# Side-chain chemistry at an antibody interface with an HxlR-type protein

## The site

The target, a bacterial HxlR-type helix-turn-helix protein, poses a problem of mixed chemistry. Aromatic side chains lie next to a stretch of alternating acidic and basic residues, so an antibody must cover nonpolar surface while accommodating charges of both signs. All structures and outcomes here come from computational prediction, and none has been measured experimentally.

Target sequence: MKRMDIKSHCPINFTLEVVGDPWSLLILRDIAFFEKNTFKDFLESSERITTNILTNRLFMLEKNGILTKEPHPTDLRSSLYTLTKKGHGLIPLLIAMVKWGTKHDPHSTGHAYKNSFQEFKKNQAC

Starting antibody Fv: VH: QVQLKQSGPGLVQPSQSLSITCTVSGFSLSEKQVHWVRQSPGKGLEWLGVILAVDLAIYNTPFTSRLSINKDNSKSQVFFKMNSLQSNDTAIYYCARLVQSRAEKRSYWGQGTLVTVSA VL: DILLTQSPVILSVSPGERVSFSCRASQSVRHSLHWYQQRTNGSPRLLIKYATELISGIPSRFSGSGSGTDFTLSINSVESEDIADYYCQQNFSPVWTFGAGTKLELK

In silico complex, binder last:
Amino acid sequence: MKRMDIKSHCPINFTLEVVGDPWSLLILRDIAFFEKNTFKDFLESSERITTNILTNRLFMLEKNGILTKEPHPTDLRSSLYTLTKKGHGLIPLLIAMVKWGTKHDPHSTGHAYKNSFQEFKKNQAC
Amino acid sequence: QVQLKQSGPGLVQPSQSLSITCTVSGFSLSEKQVHWVRQSPGKGLEWLGVILAVDLAIYNTPFTSRLSINKDNSKSQVFFKMNSLQSNDTAIYYCARLVQSRAEKRSYWGQGTLVTVSA
Amino acid sequence: DILLTQSPVILSVSPGERVSFSCRASQSVRHSLHWYQQRTNGSPRLLIKYATELISGIPSRFSGSGSGTDFTLSINSVESEDIADYYCQQNFSPVWTFGAGTKLELK
Repeated sequence: MKRMDIKSHCPINFTLEVVGDPWSLLILRDIAFFEKNTFKDFLESSERITTNILTNRLFMLEKNGILTKEPHPTDLRSSLYTLTKKGHGLIPLLIAMVKWGTKHDPHSTGHAYKNSFQEFKKNQAC
Repeated sequence: QVQLKQSGPGLVQPSQSLSITCTVSGFSLSEKQVHWVRQSPGKGLEWLGVILAVDLAIYNTPFTSRLSINKDNSKSQVFFKMNSLQSNDTAIYYCARLVQSRAEKRSYWGQGTLVTVSA
Repeated sequence: DILLTQSPVILSVSPGERVSFSCRASQSVRHSLHWYQQRTNGSPRLLIKYATELISGIPSRFSGSGSGTDFTLSINSVESEDIADYYCQQNFSPVWTFGAGTKLELK
């Protein structure tokens, strides 16, 4: 299947084309860190994502194979969203963002976060 | 069925450390988070922190310097350690599954560990 | 951190009366506010999730309302089994908090 046009195949640019908007990684944070899994859960984010943006980003994340949706087992009007194996591969990126953001934002809430054990030490560049 | 079972000593001397193990069943620690809450007569319920499904913990602000929560996914065990206990740390300590999302149908609590810090 | 203030500290009512519990947040938690009951010698029990959603198995006399900063738990007709402490709890921020609780007692 042919992909949509992208600016380049640099691994950083490829990643930005998938999750480089202001919202996609916040949705992934909510799933991976906080066990959020419904549309209404994501709407309650402190960043206050709108319904229209959320709809679009969930669709694009599913289309790119980052998450899947399944029917809710007890509410047929809603869906449960979970990360795919490809989507789980972005968790180290989220953890790196926590570390960097905590260091550079004096108002960060990230000081409450602690590593349980050491997991991520890779350097990457394009 | 979800269960959380706690073990660990209940009597602690001042400035010593507290260790509690929470053994879980009915879910995987690689997919689900576990919270810690204590209850004292003067303060009611107090959230202490959480071990996430990822390898991160989040602590309530007063406890960040002396609380450590770790886990072993293969043993289904969560390890709670708090250092430098004082008499006002006397409380019942719970591990729990709380409501993380709208899909959660109920909360599940360990049996509680009464911790007494002798003055 | 988000402070939850519950009032009053103690509610004294007769069986069959309607009672309301107040929880006020120091900043908006939108709908991410939950209510727990704890009876003497019991573990806490979730009553209401996300401000208004009654948990399966909880009697219909319990209801919740509010959003943002002001929240209310109500019991339409208090029964003797409802004697307990009641706590609100928020999960809007990564650091969770409980209110200090309201004790319900019978006259």

Numbering is sequential along each chain. Antibody residues are labeled heavy or light, and all others belong to the target. Initially, heavy CDR2 covers target F33, F34 and Y113, heavy CDR1 and CDR3 meet E35, and heavy CDR3 extends to K40, D41 and E44. The light chain borders L43 through R48. Each variant is compared with the parent sequence, the best design up to that point.

## Heavy CDR3 and neighboring light-chain loops

Heavy R102->Y, in CDR3, is predicted to strengthen binding. Arginine forms a salt bridge with target E44 but brings positive charge close to K40. Tyrosine keeps the backbone hydrogen bond to D41, lies across K40, D41 and E44, and hydrogen-bonds to E44. Light E53 also gains a salt bridge with K40, while heavy Q33 loses a hydrogen bond to E35. A neutral ring plausibly suits this patch because it covers the surface without repelling either charge. This variant becomes the parent sequence.

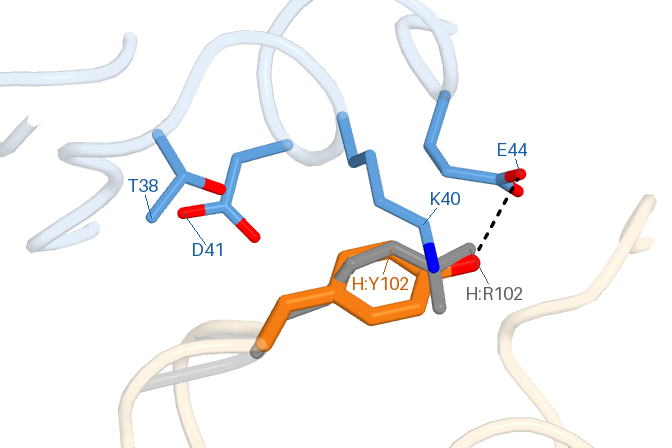
Heavy R102->Y beside target K40, D41 and E44, with the old side chain in gray, the new one in orange and target residues in blue. Throughout, dashed lines are the polar contacts of just the one model drawn; only those that persist from model to model count as bonds in the text.

Light Y50->M, in CDR2, leaves predicted binding about the same. Tyrosine only grazes target K36 and D41, and methionine makes no consistent contact. Heavy Q100 and S101 gain hydrogen bonds as heavy Y102 loses touch with E44, changes that may offset one another. The parent sequence is retained.

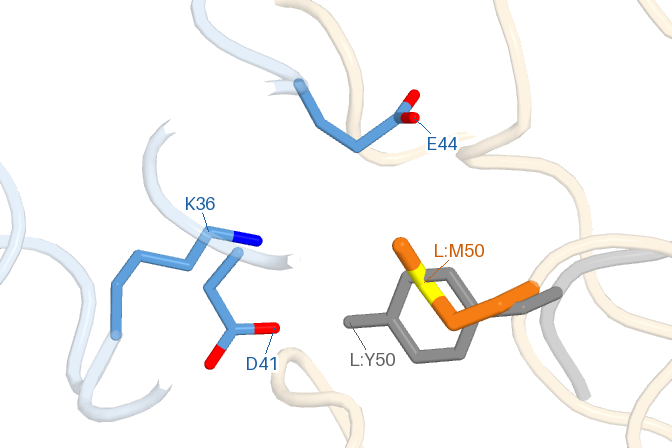
Light Y50->M with target K36, D41 and E44.

Heavy Y102->D ranks worse and is discarded. Aspartate forms a salt bridge with target K40 and keeps the backbone bond to D41, but gives up the ring's wider coverage and its contact with E44. Its charge may also sit poorly near D41 and E44. Arginine and aspartate each pair with one target charge, yet both rank below tyrosine.

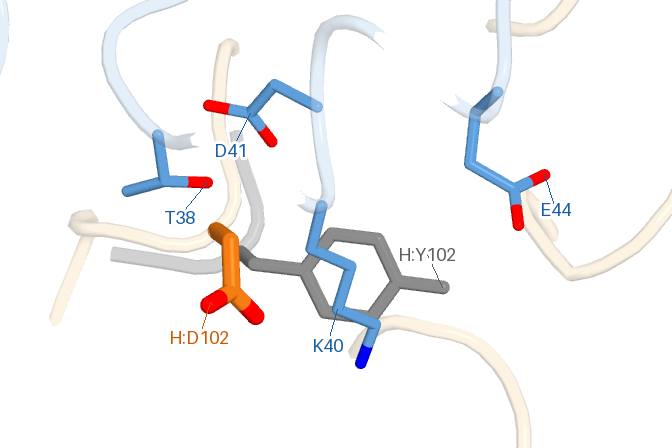
Heavy Y102->D with target K40, D41 and E44.

Heavy K105->D + light F92->L, both in CDR3 loops, is computed to be neutral and is not adopted. Aspartate loses the lysine's hydrogen bond and packing with target T74, while leucine rests against S46 as phenylalanine does. Neither the T74 contact nor the aromatic ring appears essential.

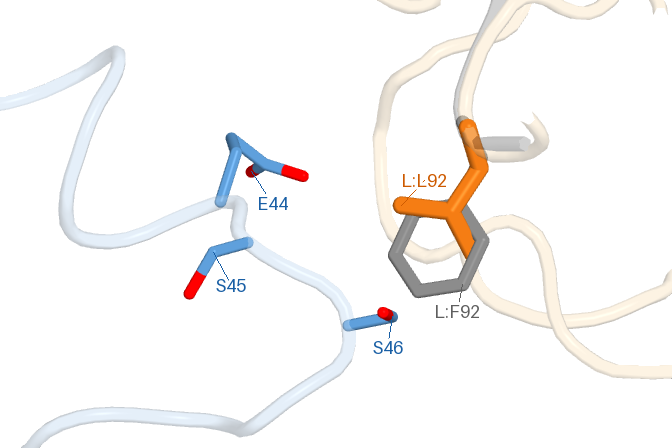
Light F92->L with target E44, S45 and S46.

## Heavy CDR2 and the light-chain rim

Heavy Y59->W + light F92->I ranks level with the parent sequence, which stays in place. At the end of heavy CDR2, tryptophan preserves the backbone hydrogen bond to target A112 and the contact with K114. Isoleucine touches E44 as well as S46. Heavy N73 gains contact with Q118, but heavy Y102 loses E44, so the result looks like an even exchange.

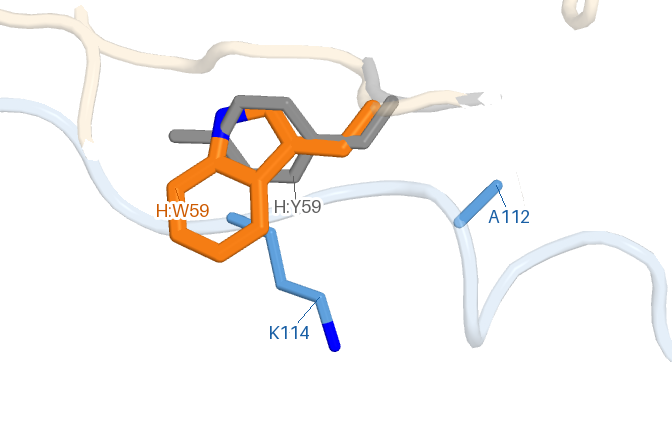
Heavy Y59->W with target A112 and K114.

Heavy L52->M + heavy L56->Y, both in CDR2, yields no appreciable predicted change and is set aside. Both leucines lie against target F33. Methionine keeps that contact and adds Y113, whereas tyrosine leaves F33 for I95, Y113, K114 and N115. Touching more of the target does not by itself improve the ranking.

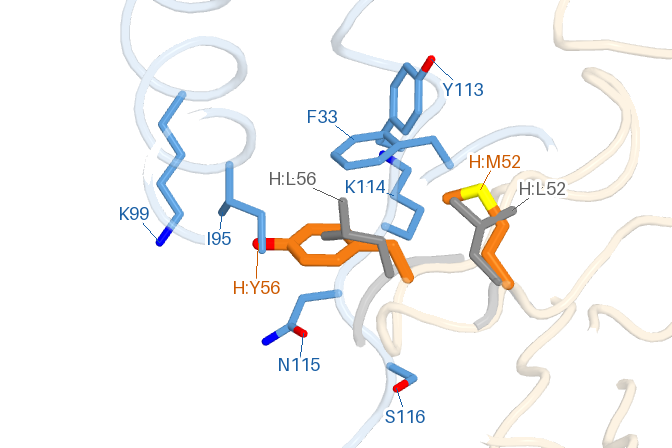
Heavy L52->M + heavy L56->Y with target F33, I95, Y113, K114 and N115.

Light S28->T, in CDR1, also ranks about the same and is not kept. Serine hydrogen-bonds to target R48, which threonine only brushes, and heavy S101 loses its bond to N37. Neither bond seems to contribute much.

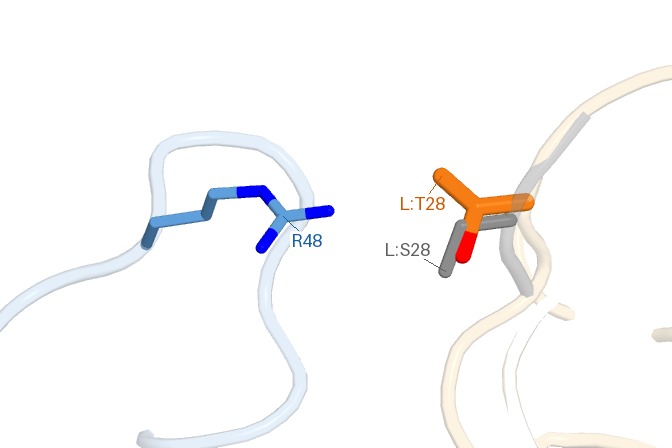
Light S28->T with target R48.

## The heavy-chain loops

Heavy R97->S + heavy S101->I, in CDR3, is a predicted loss and is rejected. The arginine's salt bridge with target E35 and the serine's hydrogen bond to N37 disappear, and neither replacement holds a contact. Heavy Q100 also loses its backbone bond to K36, and heavy K105 its packing against T74. Leaving E35 without its charged partner is a plausible cause, although the mutations are not tested separately.

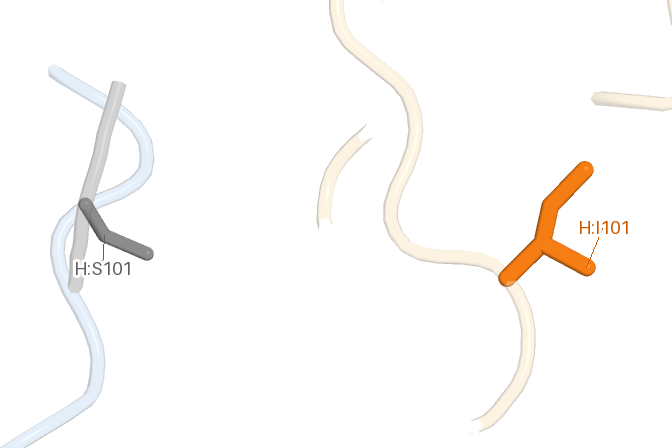
Heavy S101->I, with the old binder laid onto the new pose and no target residue close enough to be drawn.

Heavy D55->S, in CDR2, makes little difference to predicted binding and is not carried forward. Aspartate shares a backbone hydrogen bond with target S116 and touches F117, while serine meets F120 instead. This position apparently can change partners without needing a negative charge.

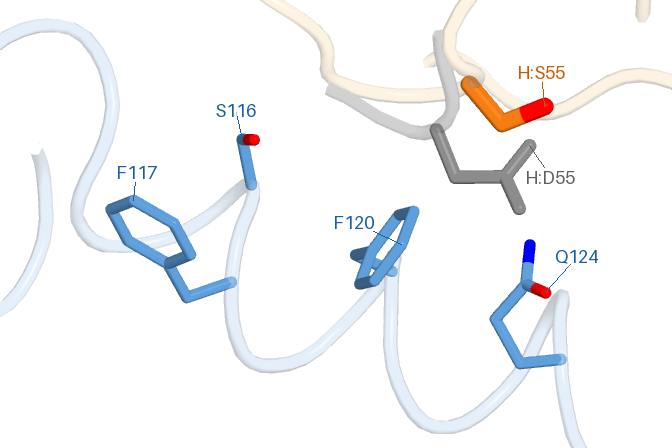
Heavy D55->S with target S116, F117 and F120.

Heavy Q33->N + heavy D55->G is computed to be favorable. In CDR1, the shorter asparagine reproduces the glutamine's hydrogen bonds to the target F33 backbone and to E35, and still rests against E35. Glycine trades S116 and F117 for a backbone bond to N123. Meanwhile, heavy V54 gains contact with A32, and heavy L56 with Y113 and F120. The smaller residues may let CDR2 settle against the hydrophobic surface, but neither can be credited alone. Both enter the parent sequence.

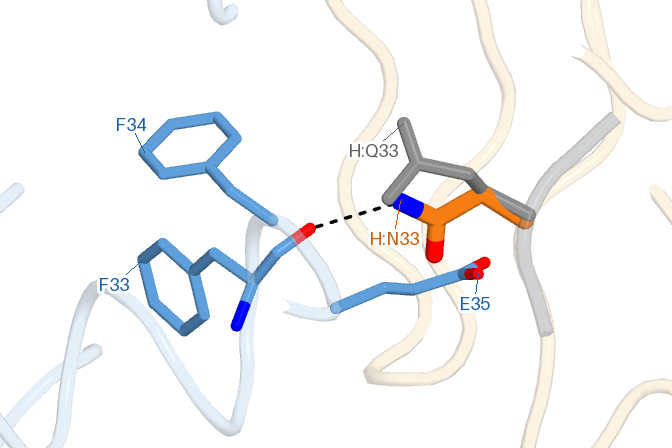
Heavy Q33->N with target F33, F34 and E35.

Heavy Y59->R is predicted to bind about as well as this parent sequence, which is retained. Arginine keeps the backbone bond to target A112 and adds a hydrogen bond to the K114 backbone. Tyrosine, tryptophan and arginine are all tolerated, consistent with a position that works mainly through its main chain.

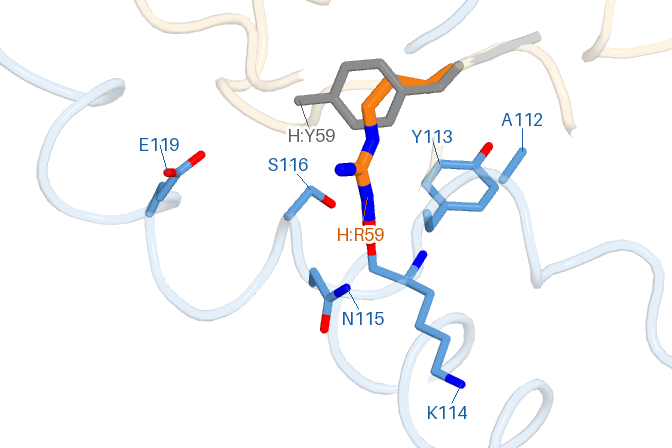
Heavy Y59->R with target A112, Y113 and K114.

## The light-chain rim and the heavy loops beside it

Light R30->L, in CDR1, brings neither a predicted gain nor a loss and is not adopted. Arginine hydrogen-bonds to the backbone of target L43 and S45 and touches E44 and R48, at the price of approaching R48's positive charge. Leucine touches only E44, while light S32 and F92 pick up nearby contacts. Relief of repulsion may balance the lost bonds.

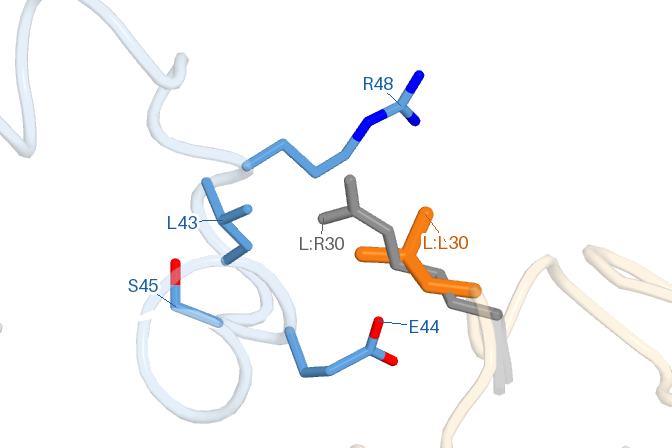
Light R30->L with target L43, E44, S45 and R48.

Light S28->W leaves the ranking essentially unchanged, and the parent sequence stands. Serine now only skims target R48, whereas tryptophan lies against it, and the contacts of light R30 and H31 shift. Aromatic rings often pair well with arginine, but no net benefit is computed here.

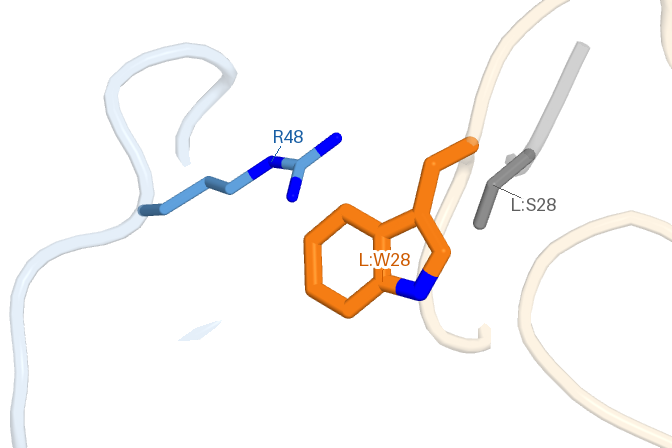
Light S28->W with target R48.

Heavy L52->I + light F92->M is an equivalent predicted binder and is not kept. Isoleucine maintains the contact with target F33, and methionine that with S46. Both positions seem to accept several nonpolar shapes.

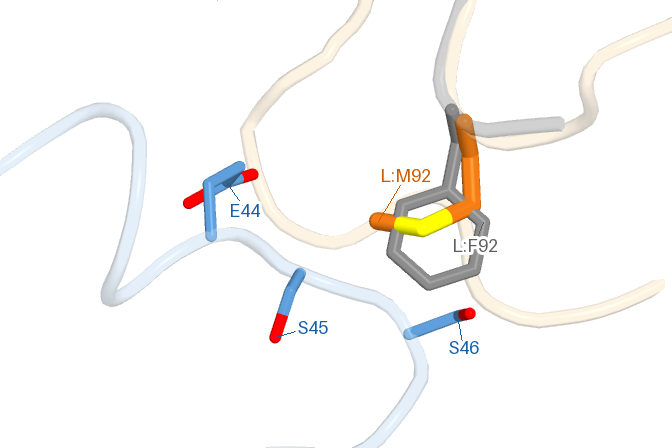
Light F92->M with target E44, S45 and S46.

Heavy R97->T + heavy S101->E is predicted to weaken binding and is discarded. The salt bridge with target E35 and the hydrogen bond to N37 again vanish, with neither new side chain engaging the target. Heavy Q100 also loses its contacts with F34 and E35. New contacts from heavy Y102, heavy K105 and light Y50 evidently do not compensate. Both paired substitutions suggest that this part of CDR3 supports its neighbors, without showing which position matters more.

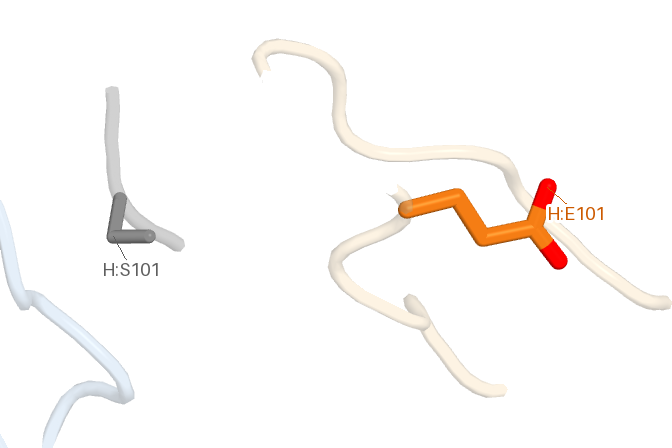
Heavy S101->E, with the old binder laid onto the new pose and no target residue near enough to appear.

## The complete interface

The best design carries heavy Q33->N + heavy D55->G + heavy R102->Y. It is a far better predicted binder than the starting Fv, and its interface is modeled with confidence.

Final sequence: VH: QVQLKQSGPGLVQPSQSLSITCTVSGFSLSEKNVHWVRQSPGKGLEWLGVILAVGLAIYNTPFTSRLSINKDNSKSQVFFKMNSLQSNDTAIYYCARLVQSYAEKRSYWGQGTLVTVSA VL: DILLTQSPVILSVSPGERVSFSCRASQSVRHSLHWYQQRTNGSPRLLIKYATELISGIPSRFSGSGSGTDFTLSINSVESEDIADYYCQQNFSPVWTFGAGTKLELK

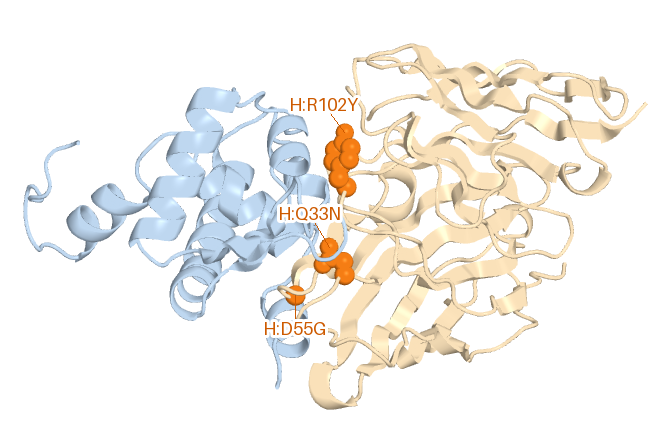
The final complex, with the target in pale blue, the antibody in pale orange and side chains that differ from the start as orange spheres.

The predictions favor a large, neutral aromatic at heavy 102, spanning target K40, D41 and E44. Its hydrogen bond to E44 is absent from the final model, so coverage probably matters more. They also favor keeping heavy R97 and S101 together, facing E35 and N37, and combining asparagine at heavy 33 with glycine at heavy 55. Nonpolar side chains at heavy 52, 54, 56 and 58 cover the surface around target F33, F34 and Y113, while heavy 59 supplies a backbone bond to A112.

Heavy 59 and light 28, 30, 50 and 92 tolerate the substitutions tried, with no predicted benefit. The changes to avoid, according to the predictions, are arginine or aspartate at heavy 102 and the joint loss of the polar contacts at heavy 97 and 101.